# Tuning an antibody against a SprT-like protein

A helical histidine, with a methionine and tyrosines for neighbours, marks this site on a SprT-like family protein from Nitrososphaerota. The binder is an antibody Fv. Every structure and binding outcome here is a computational estimate, and none has been measured.

Target sequence: MKRELNDIFKAYIVQLIIDKKTEKAIESLSQFYEIRPPDIVVGTIKGKRRTVYAVYVHRESRIYCINSEIFYNPFIIMHEFYHHLRTTAGVHKGSEKHANMYARDFIDAYKTIINVGQKHEDA

Starting antibody: VH: EVQLVQSGAEVKKPGASVKVSCKASGYTFFYQTYHWVRQAPGQGLEWIGGIEPLTGKAIYRRKFQGRVTMTADTSTSTVYMELSSLRSEDTAVYYCARELMGALAYWGQGTLVTVSS VL: DVQVTQSPSSLSASVGDRVTITCRSSQSLVDDYDDNQLSWYLHKPGKAPQLLIYEASIRASGVPDRFSGSGSGTDFTLTISSLQPEDFATYYCMQSLEDPFTFGQGTKVEIK

In silico complex, binder last:
Amino acid sequence: MKRELNDIFKAYIVQLIIDKKTEKAIESLSQFYEIRPPDIVVGTIKGKRRTVYAVYVHRESRIYCINSEIFYNPFIIMHEFYHHLRTTAGVHKGSEKHANMYARDFIDAYKTIINVGQKHEDA
Amino acid sequence: EVQLVQSGAEVKKPGASVKVSCKASGYTFFYQTYHWVRQAPGQGLEWIGGIEPLTGKAIYRRKFQGRVTMTADTSTSTVYMELSSLRSEDTAVYYCARELMGALAYWGQGTLVTVSS
Amino acid sequence: DVQVTQSPSSLSASVGDRVTITCRSSQSLVDDYDDNQLSWYLHKPGKAPQLLIYEASIRASGVPDRFSGSGSGTDFTLTISSLQPEDFATYYCMQSLEDPFTFGQGTKVEIK
Repeated sequence: MKRELNDIFKAYIVQLIIDKKTEKAIESLSQFYEIRPPDIVVGTIKGKRRTVYAVYVHRESRIYCINSEIFYNPFIIMHEFYHHLRTTAGVHKGSEKHANMYARDFIDAYKTIINVGQKHEDA
Repeated sequence: EVQLVQSGAEVKKPGASVKVSCKASGYTFFYQTYHWVRQAPGQGLEWIGGIEPLTGKAIYRRKFQGRVTMTADTSTSTVYMELSSLRSEDTAVYYCARELMGALAYWGQGTLVTVSS
Repeated sequence: DVQVTQSPSSLSASVGDRVTITCRSSQSLVDDYDDNQLSWYLHKPGKAPQLLIYEASIRASGVPDRFSGSGSGTDFTLTISSLQPEDFATYYCMQSLEDPFTFGQGTKVEIK
């Protein structure tokens, strides 16, 4: 499921999260995929084994983040969004490996765009 | 609701050019990838190429390279396909389609292009 | 270029029949996410093609559950569990792993 997302768009999504516009990032990405956006909240993750900083709860279509630092962490947000994206009619098709790949693709796209802009400063 | 609306039928002579438009609805036109597919009479579906409006980058099937140009106008949410040096075998219905999840999920109504001597 | 080949080229069937159509690729269609980049379409004369199945097995929104897709790698199958009057059409598979996207030759499903 790696086709068609442009690196500039991925970088834009990451930049929104860095700029503390996580909900706009989620909505924009959801519009691209033609899906209903998940809710995202900072809150206690009751009943969870716990070194988990965030979780996607499919019955609620919601991402829970343990604190505001996590709420604005691009990698973690993209990881949990992947679980939302691959959840269809209560059936989850994605894996933790692929969620990490998806999130890494966004981070790498962002770094690539920033590096292009920074190479002109080294002269 | 996603809707792709194409320009009307065209009749052309061999050697001419045709430019077909495909107007997209929806917020994300700029970030989506659009494709052109045709079907000649009695033939199957044939992919021509695709375009990313964000970058203007297009990729064409080799047999059309040099004769096809795909462009996008983000101000009107419209993609275009221009096919030049038309031949009788270019008579076909031309479809635009929008990619989603590696598939062509949304299709225009089709534009009949007839090339006759 | 990746080649995809459908079988059969045509078939005759009655309403209520189970129909299977196969698609074979010249190379594996598995991507980096372990998803098969193979989709199935229905096409009727005078109408735009309609997406039925993507990623080999996932039904597109609004597609009846009598349509199912299976297979992995190079061999794929579209199944219509109980053929309906509106299902008489030509069916295509398409690979989207690599440019250029390529369609199978089509399978015409006709009324017996």

Residues are numbered sequentially along each chain, not by an antibody convention. At the start, the light-chain loop CDR-L1 meets that histidine, target H98, while the heavy-chain loops cover target I8, F9 and Q31 through E34. Each mutant is built from and compared with the template, meaning the best design so far.

## Mutant 1

Q: In your view, are heavy-chain Y31F and light-chain D32E and Y33K together a gain or a loss for binding?

A: Seemingly a loss, and the predicted drop is large. In the template, light-chain Y33 lies against target Y82, H98, M101 and Y102, hydrogen-bonding to D105 and the backbone of Y102. A flexible lysine probably fills that space poorly. However, heavy-chain Y31, on target F9 and F32, and the peripheral light-chain D32 also change, and the mutant cannot be placed reliably, so the cause is uncertain.

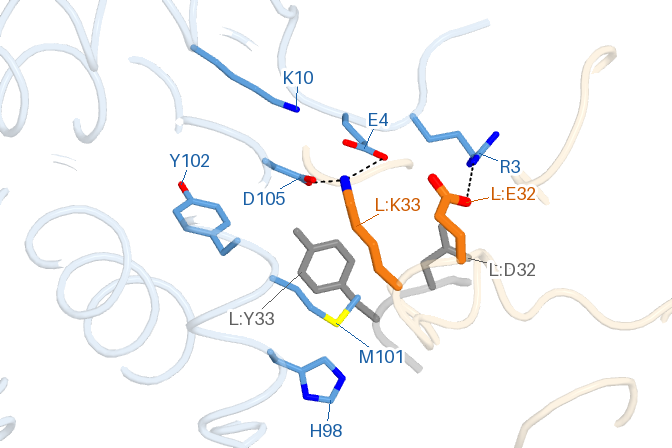
Light-chain Y33K and D32E near target H98, M101, Y102 and D105, with old side chains gray, new ones orange and target residues blue. Throughout, dashed lines are the polar contacts of just the one model drawn; the text follows the consensus of the predictions, so the two can differ.

## Mutant 2

Q: Gain, loss or no change from heavy-chain Y106H with light-chain Y33N?

A: A large predicted loss, with no trustworthy bound structure. Heavy-chain Y106 only grazes target E34 in the template, so suspicion falls mainly on light-chain Y33N. Asparagine can hydrogen-bond, but it lacks tyrosine's reach and broad ring.

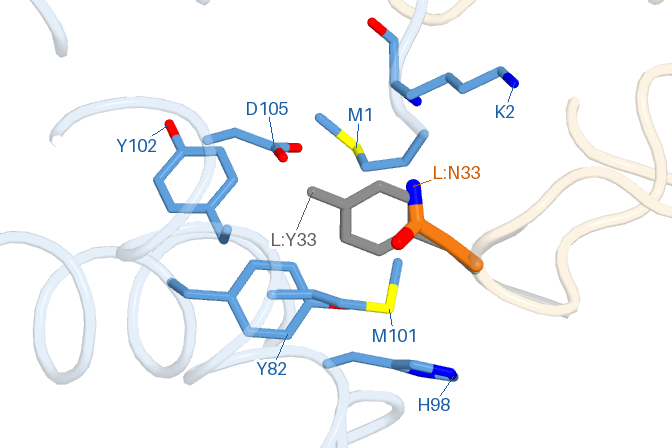
Light-chain Y33N, overlaid on the template's pose, among target Y82, H98, M101, Y102 and D105.

## Mutant 3

Q: Would heavy-chain T33E with light-chain E55S outcompete the template for the target?

A: No, it is expected to lose badly. Serine cannot keep the salt bridges from light-chain E55 to target R86 and K93. Heavy-chain T33 has no steady contact, and glutamate there may bring unwelcome charge near target E4. Without a dependable model of the complex, either mutation could be responsible.

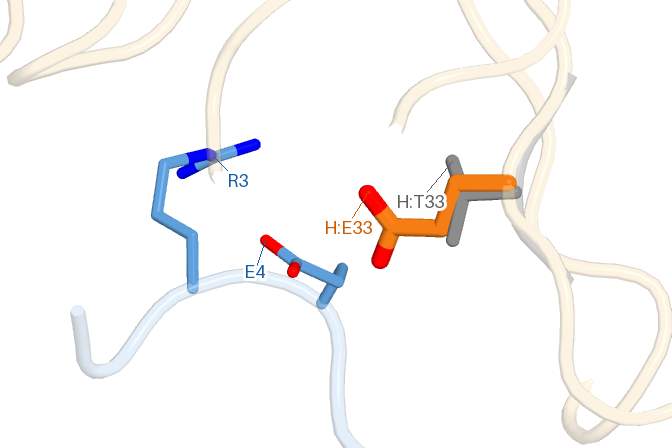
Heavy-chain T33E, overlaid on the template's pose, near target R3 and E4.

## Mutant 4

Q: Does heavy-chain T28S with light-chain Y33F raise binding?

A: It doesn't; predicted binding falls sharply, and no clear binding mode emerges. Phenylalanine keeps the ring of light-chain Y33 but lacks the hydroxyl, which suggests that the hydrogen bonds to target D105 and Y102 matter. Trimming heavy-chain T28, which rests on target Q31, may also contribute.

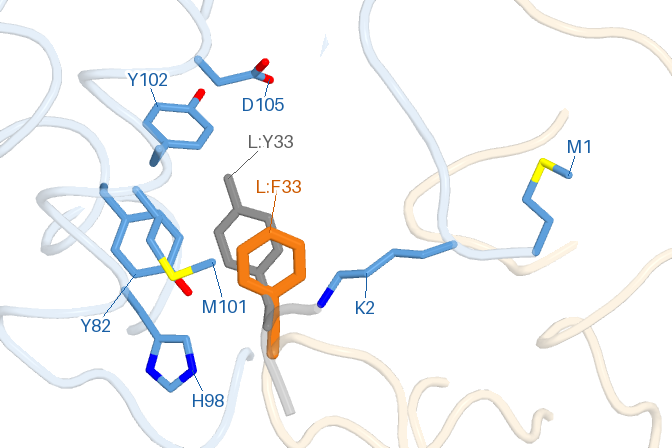
Light-chain Y33F among target Y82, H98, M101, Y102 and D105.

## Mutant 5

Q: What do you predict for complex formation with heavy-chain T28N, Y31F and Q32L?

A: It is predicted to be strongly disfavoured. In the template, these CDR-H1 residues cover target F9, Q31 and F32, and heavy-chain Q32 hydrogen-bonds to the backbone of F32. Leucine's side chain cannot make that bond. This is one plausible cause, though the mutations come together and their new contacts are unresolved.

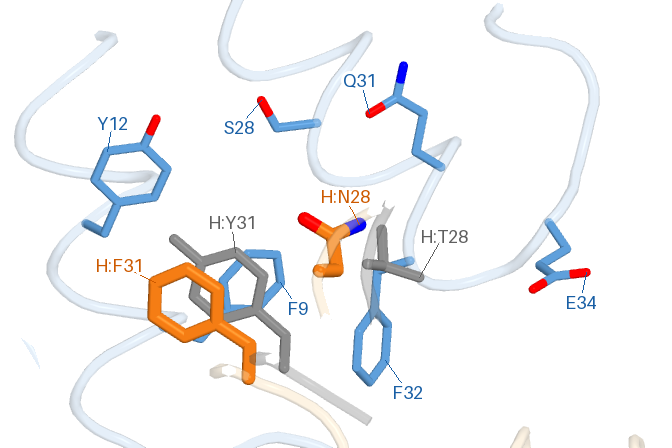
Heavy-chain Y31F and T28N beside target F9, Y12, Q31 and F32.

## Mutant 6

Q: Is the mutant with heavy-chain Y27N and light-chain F101N a stronger binder?

A: No, it is modelled as far weaker, and its position on the target is uncertain. Heavy-chain Y27 leans on target Q31, and light-chain F101 on target R3. Rings offer broad surfaces to such long polar side chains, and asparagine probably falls short at one or both positions.

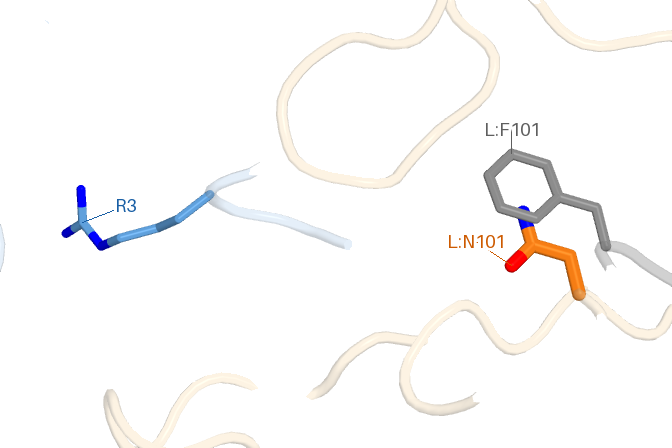
Light-chain F101N beside target R3.

## Mutant 7

Q: Would you call heavy-chain T28L a gain or a loss?

A: Seemingly neither; the prediction is a wash. Leucine keeps threonine's contact with target Q31 and extends to F32. Meanwhile, heavy-chain Q32 loses its hydrogen bond to the F32 backbone and light-chain E55 its salt bridge to target K93, perhaps cancelling the extra packing. The template stays.

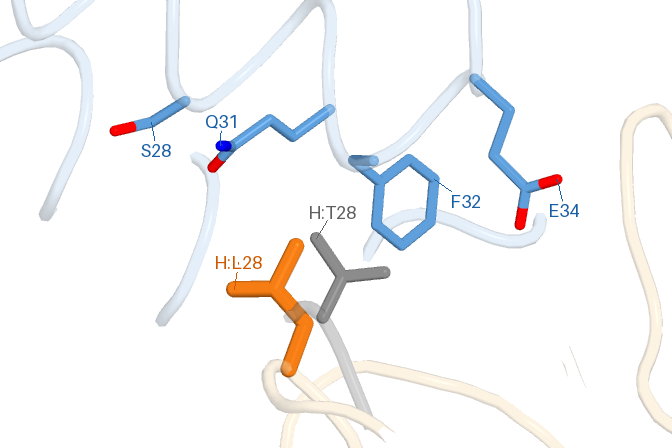
Heavy-chain T28L near target S28, Q31, F32 and E34.

## Mutant 8

Q: Gain, loss or no change from heavy-chain T55R?

A: A large computed loss. This CDR-H2 threonine only brushes target N6 and I8, so lost contacts hardly explain it. A long, charged arginine may crowd that spot, but there is no reliable structure to confirm this.

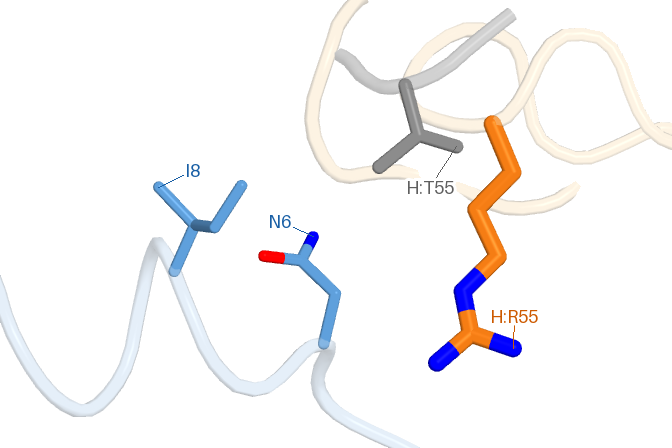
Heavy-chain T55R beside target N6 and I8.

## Mutant 9

Q: Would light-chain E55Q outcompete the template?

A: Plausibly not; they look evenly matched in the prediction. Glutamine gives up the salt bridges to target R86 and K93 and only skims R86. Light-chain D35 also loses target K93, and light-chain Y33 its bond to the target Y102 backbone. These interactions therefore seem dispensable, which hints that lost charge alone does not explain mutant 3. The starting design remains the template.

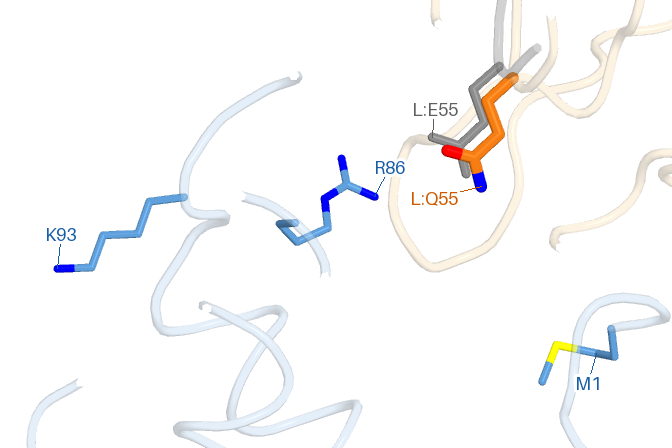
Light-chain E55Q near target M1, R86 and K93.

## Mutant 10

Q: Do heavy-chain T28L, Q32Y and A105K together raise binding?

A: They do, as computed, and this mutant becomes the template. Heavy-chain L28 again reaches target Q31 and F32, while heavy-chain Y32 keeps glutamine's packing on target F32 and the bond to its backbone. In CDR-H3, K105 forms a salt bridge with target E34, where alanine has no steady contact. Heavy-chain L100 also gains target F32 and E34, although light-chain E55 loses K93. Since T28L alone is neutral, the benefit probably needs one or both of the other mutations.

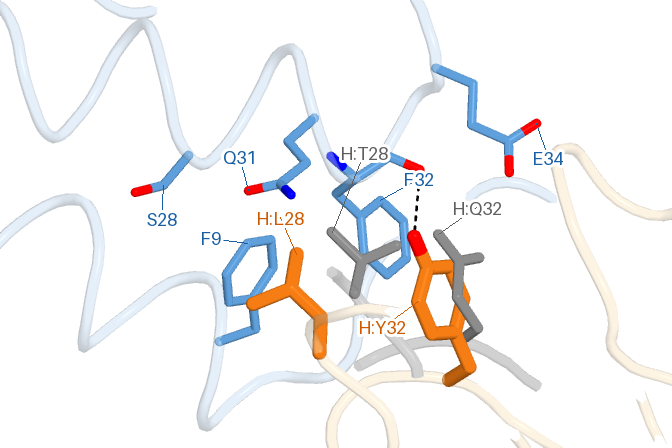
Heavy-chain T28L and Q32Y beside target F9, Q31, F32 and E34.

## Mutant 11

Q: How do you expect light-chain L97I to affect complex formation?

A: It is predicted to leave it about the same. Neither side chain at this CDR-L3 position holds a contact with the target. Light-chain Y33 picks up packing on target K2 without evident benefit, and the mutation is not kept.

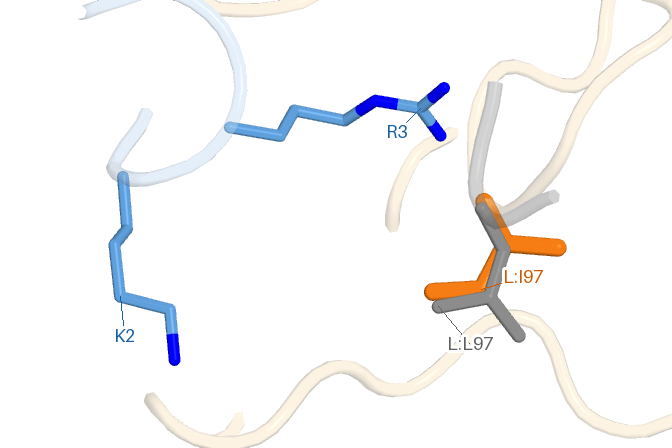
Light-chain L97I near target K2 and R3.

## Mutant 12

Q: Does heavy-chain L54I with light-chain D32R make a stronger binder?

A: Yes, it is predicted to be stronger, and both mutations enter the template. Light-chain D32 hardly meets target H98 and M101, whereas arginine lies along M101 and forms a salt bridge with D105. Its long stem and positive tip suit a methionine beside an acid. Heavy-chain I54 touches target I8 just as leucine does, so the arginine is the likelier contributor, though it is not tested alone.

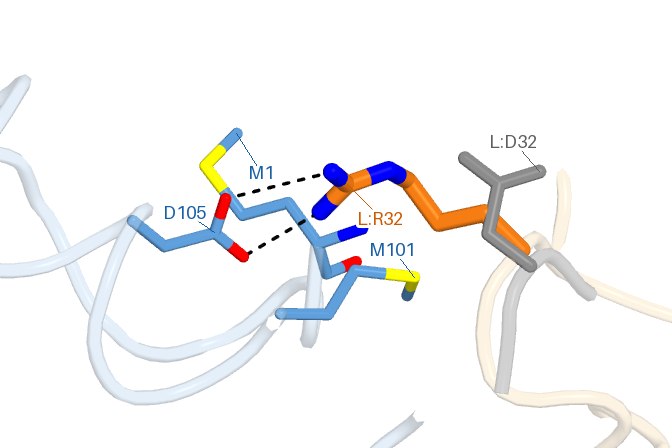
Light-chain D32R near target M1, M101 and D105.

## Mutant 13

Q: Would you judge heavy-chain L100F and Y106R with light-chain S96W a gain or a loss?

A: Seemingly a loss in predicted binding, so the template stands. Heavy-chain L100 nestles against target F32, Y33 and E34, but phenylalanine only grazes Y33, suggesting a poorer fit. Heavy-chain Y106, which now hydrogen-bonds to and rests on target E34, trades those contacts for arginine's salt bridge. Light-chain S96W loses a faint contact with target R3. New contacts from heavy-chain Y27 to target S28 and heavy-chain Y31 to target I8 apparently do not compensate.

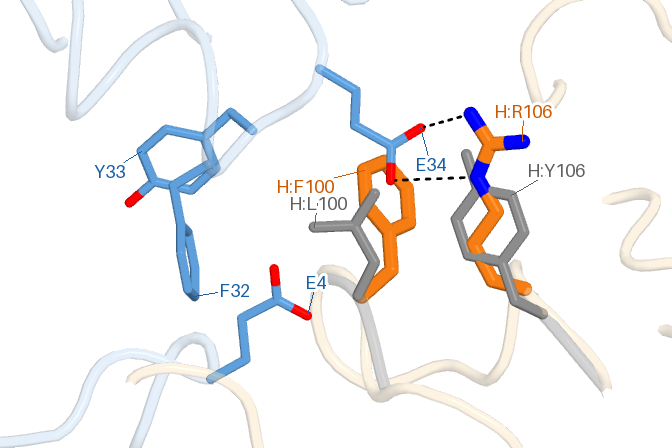
Heavy-chain L100F and Y106R near target E4, F32, Y33 and E34.

## Mutant 14

Q: Gain, loss or no change from heavy-chain F30E?

A: A predicted gain, and the mutation is kept. Neither phenylalanine nor glutamate at this CDR-H1 position steadily touches the target, so the contacts do not explain the result. An indirect effect on the loop is possible.

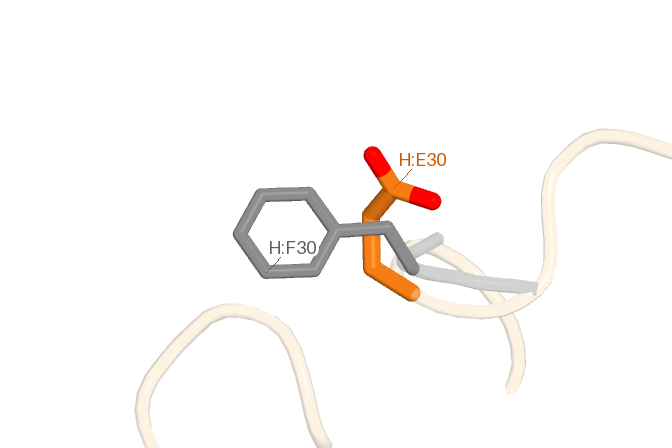
Heavy-chain F30E, with no target residue close enough to be drawn.

## What this target wants

Mutant 14 is the best design overall, with a confidently modelled interface and far better predicted binding than the start. It carries heavy-chain T28L, F30E, Q32Y, L54I and A105K, plus light-chain D32R.

Final antibody: VH: EVQLVQSGAEVKKPGASVKVSCKASGYLFEYYTYHWVRQAPGQGLEWIGGIEPITGKAIYRRKFQGRVTMTADTSTSTVYMELSSLRSEDTAVYYCARELMGALKYWGQGTLVTVSS VL: DVQVTQSPSSLSASVGDRVTITCRSSQSLVDRYDDNQLSWYLHKPGKAPQLLIYEASIRASGVPDRFSGSGSGTDFTLTISSLQPEDFATYYCMQSLEDPFTFGQGTKVEIK

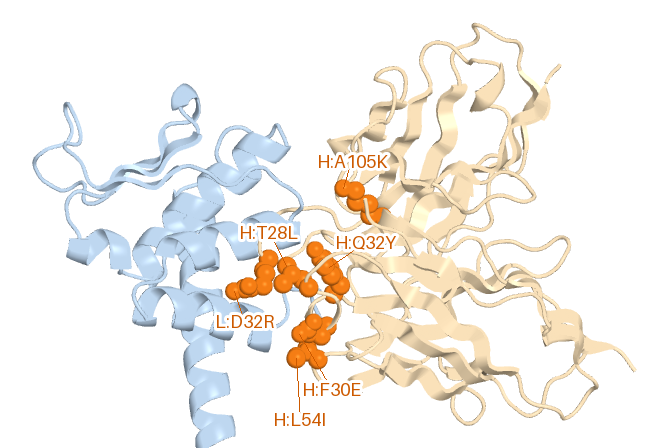
The final complex, with the target pale blue, the antibody pale orange and side chains that differ from the start as orange spheres.

Around target H98, the predictions favour tyrosine at light-chain 33, supplying both a ring and a hydrogen bond to target D105. Beside it, light-chain R32 covers target M101 and pairs with D105 and E4. Light-chain D99 and F101 meet target R3 with an acid and a ring. Light-chain D35 and E55 face target R86, although the charge on E55 appears optional.

Around target F9 and F32, the favoured design offers nonpolar and aromatic surfaces from heavy-chain L28, Y31, Y32 and L100, while keeping a hydrogen bond to the F32 backbone. Heavy-chain R98, K105 and Y106 surround target E34 with positive charge and a hydroxyl. Glutamate is preferred to phenylalanine at heavy-chain 30 for reasons that remain unclear.

The predictions argue against arginine at heavy-chain 55. On evidence from combined mutations only, they also discourage replacing light-chain Y33, removing the rings of heavy-chain Y27 and light-chain F101, and enlarging heavy-chain L100.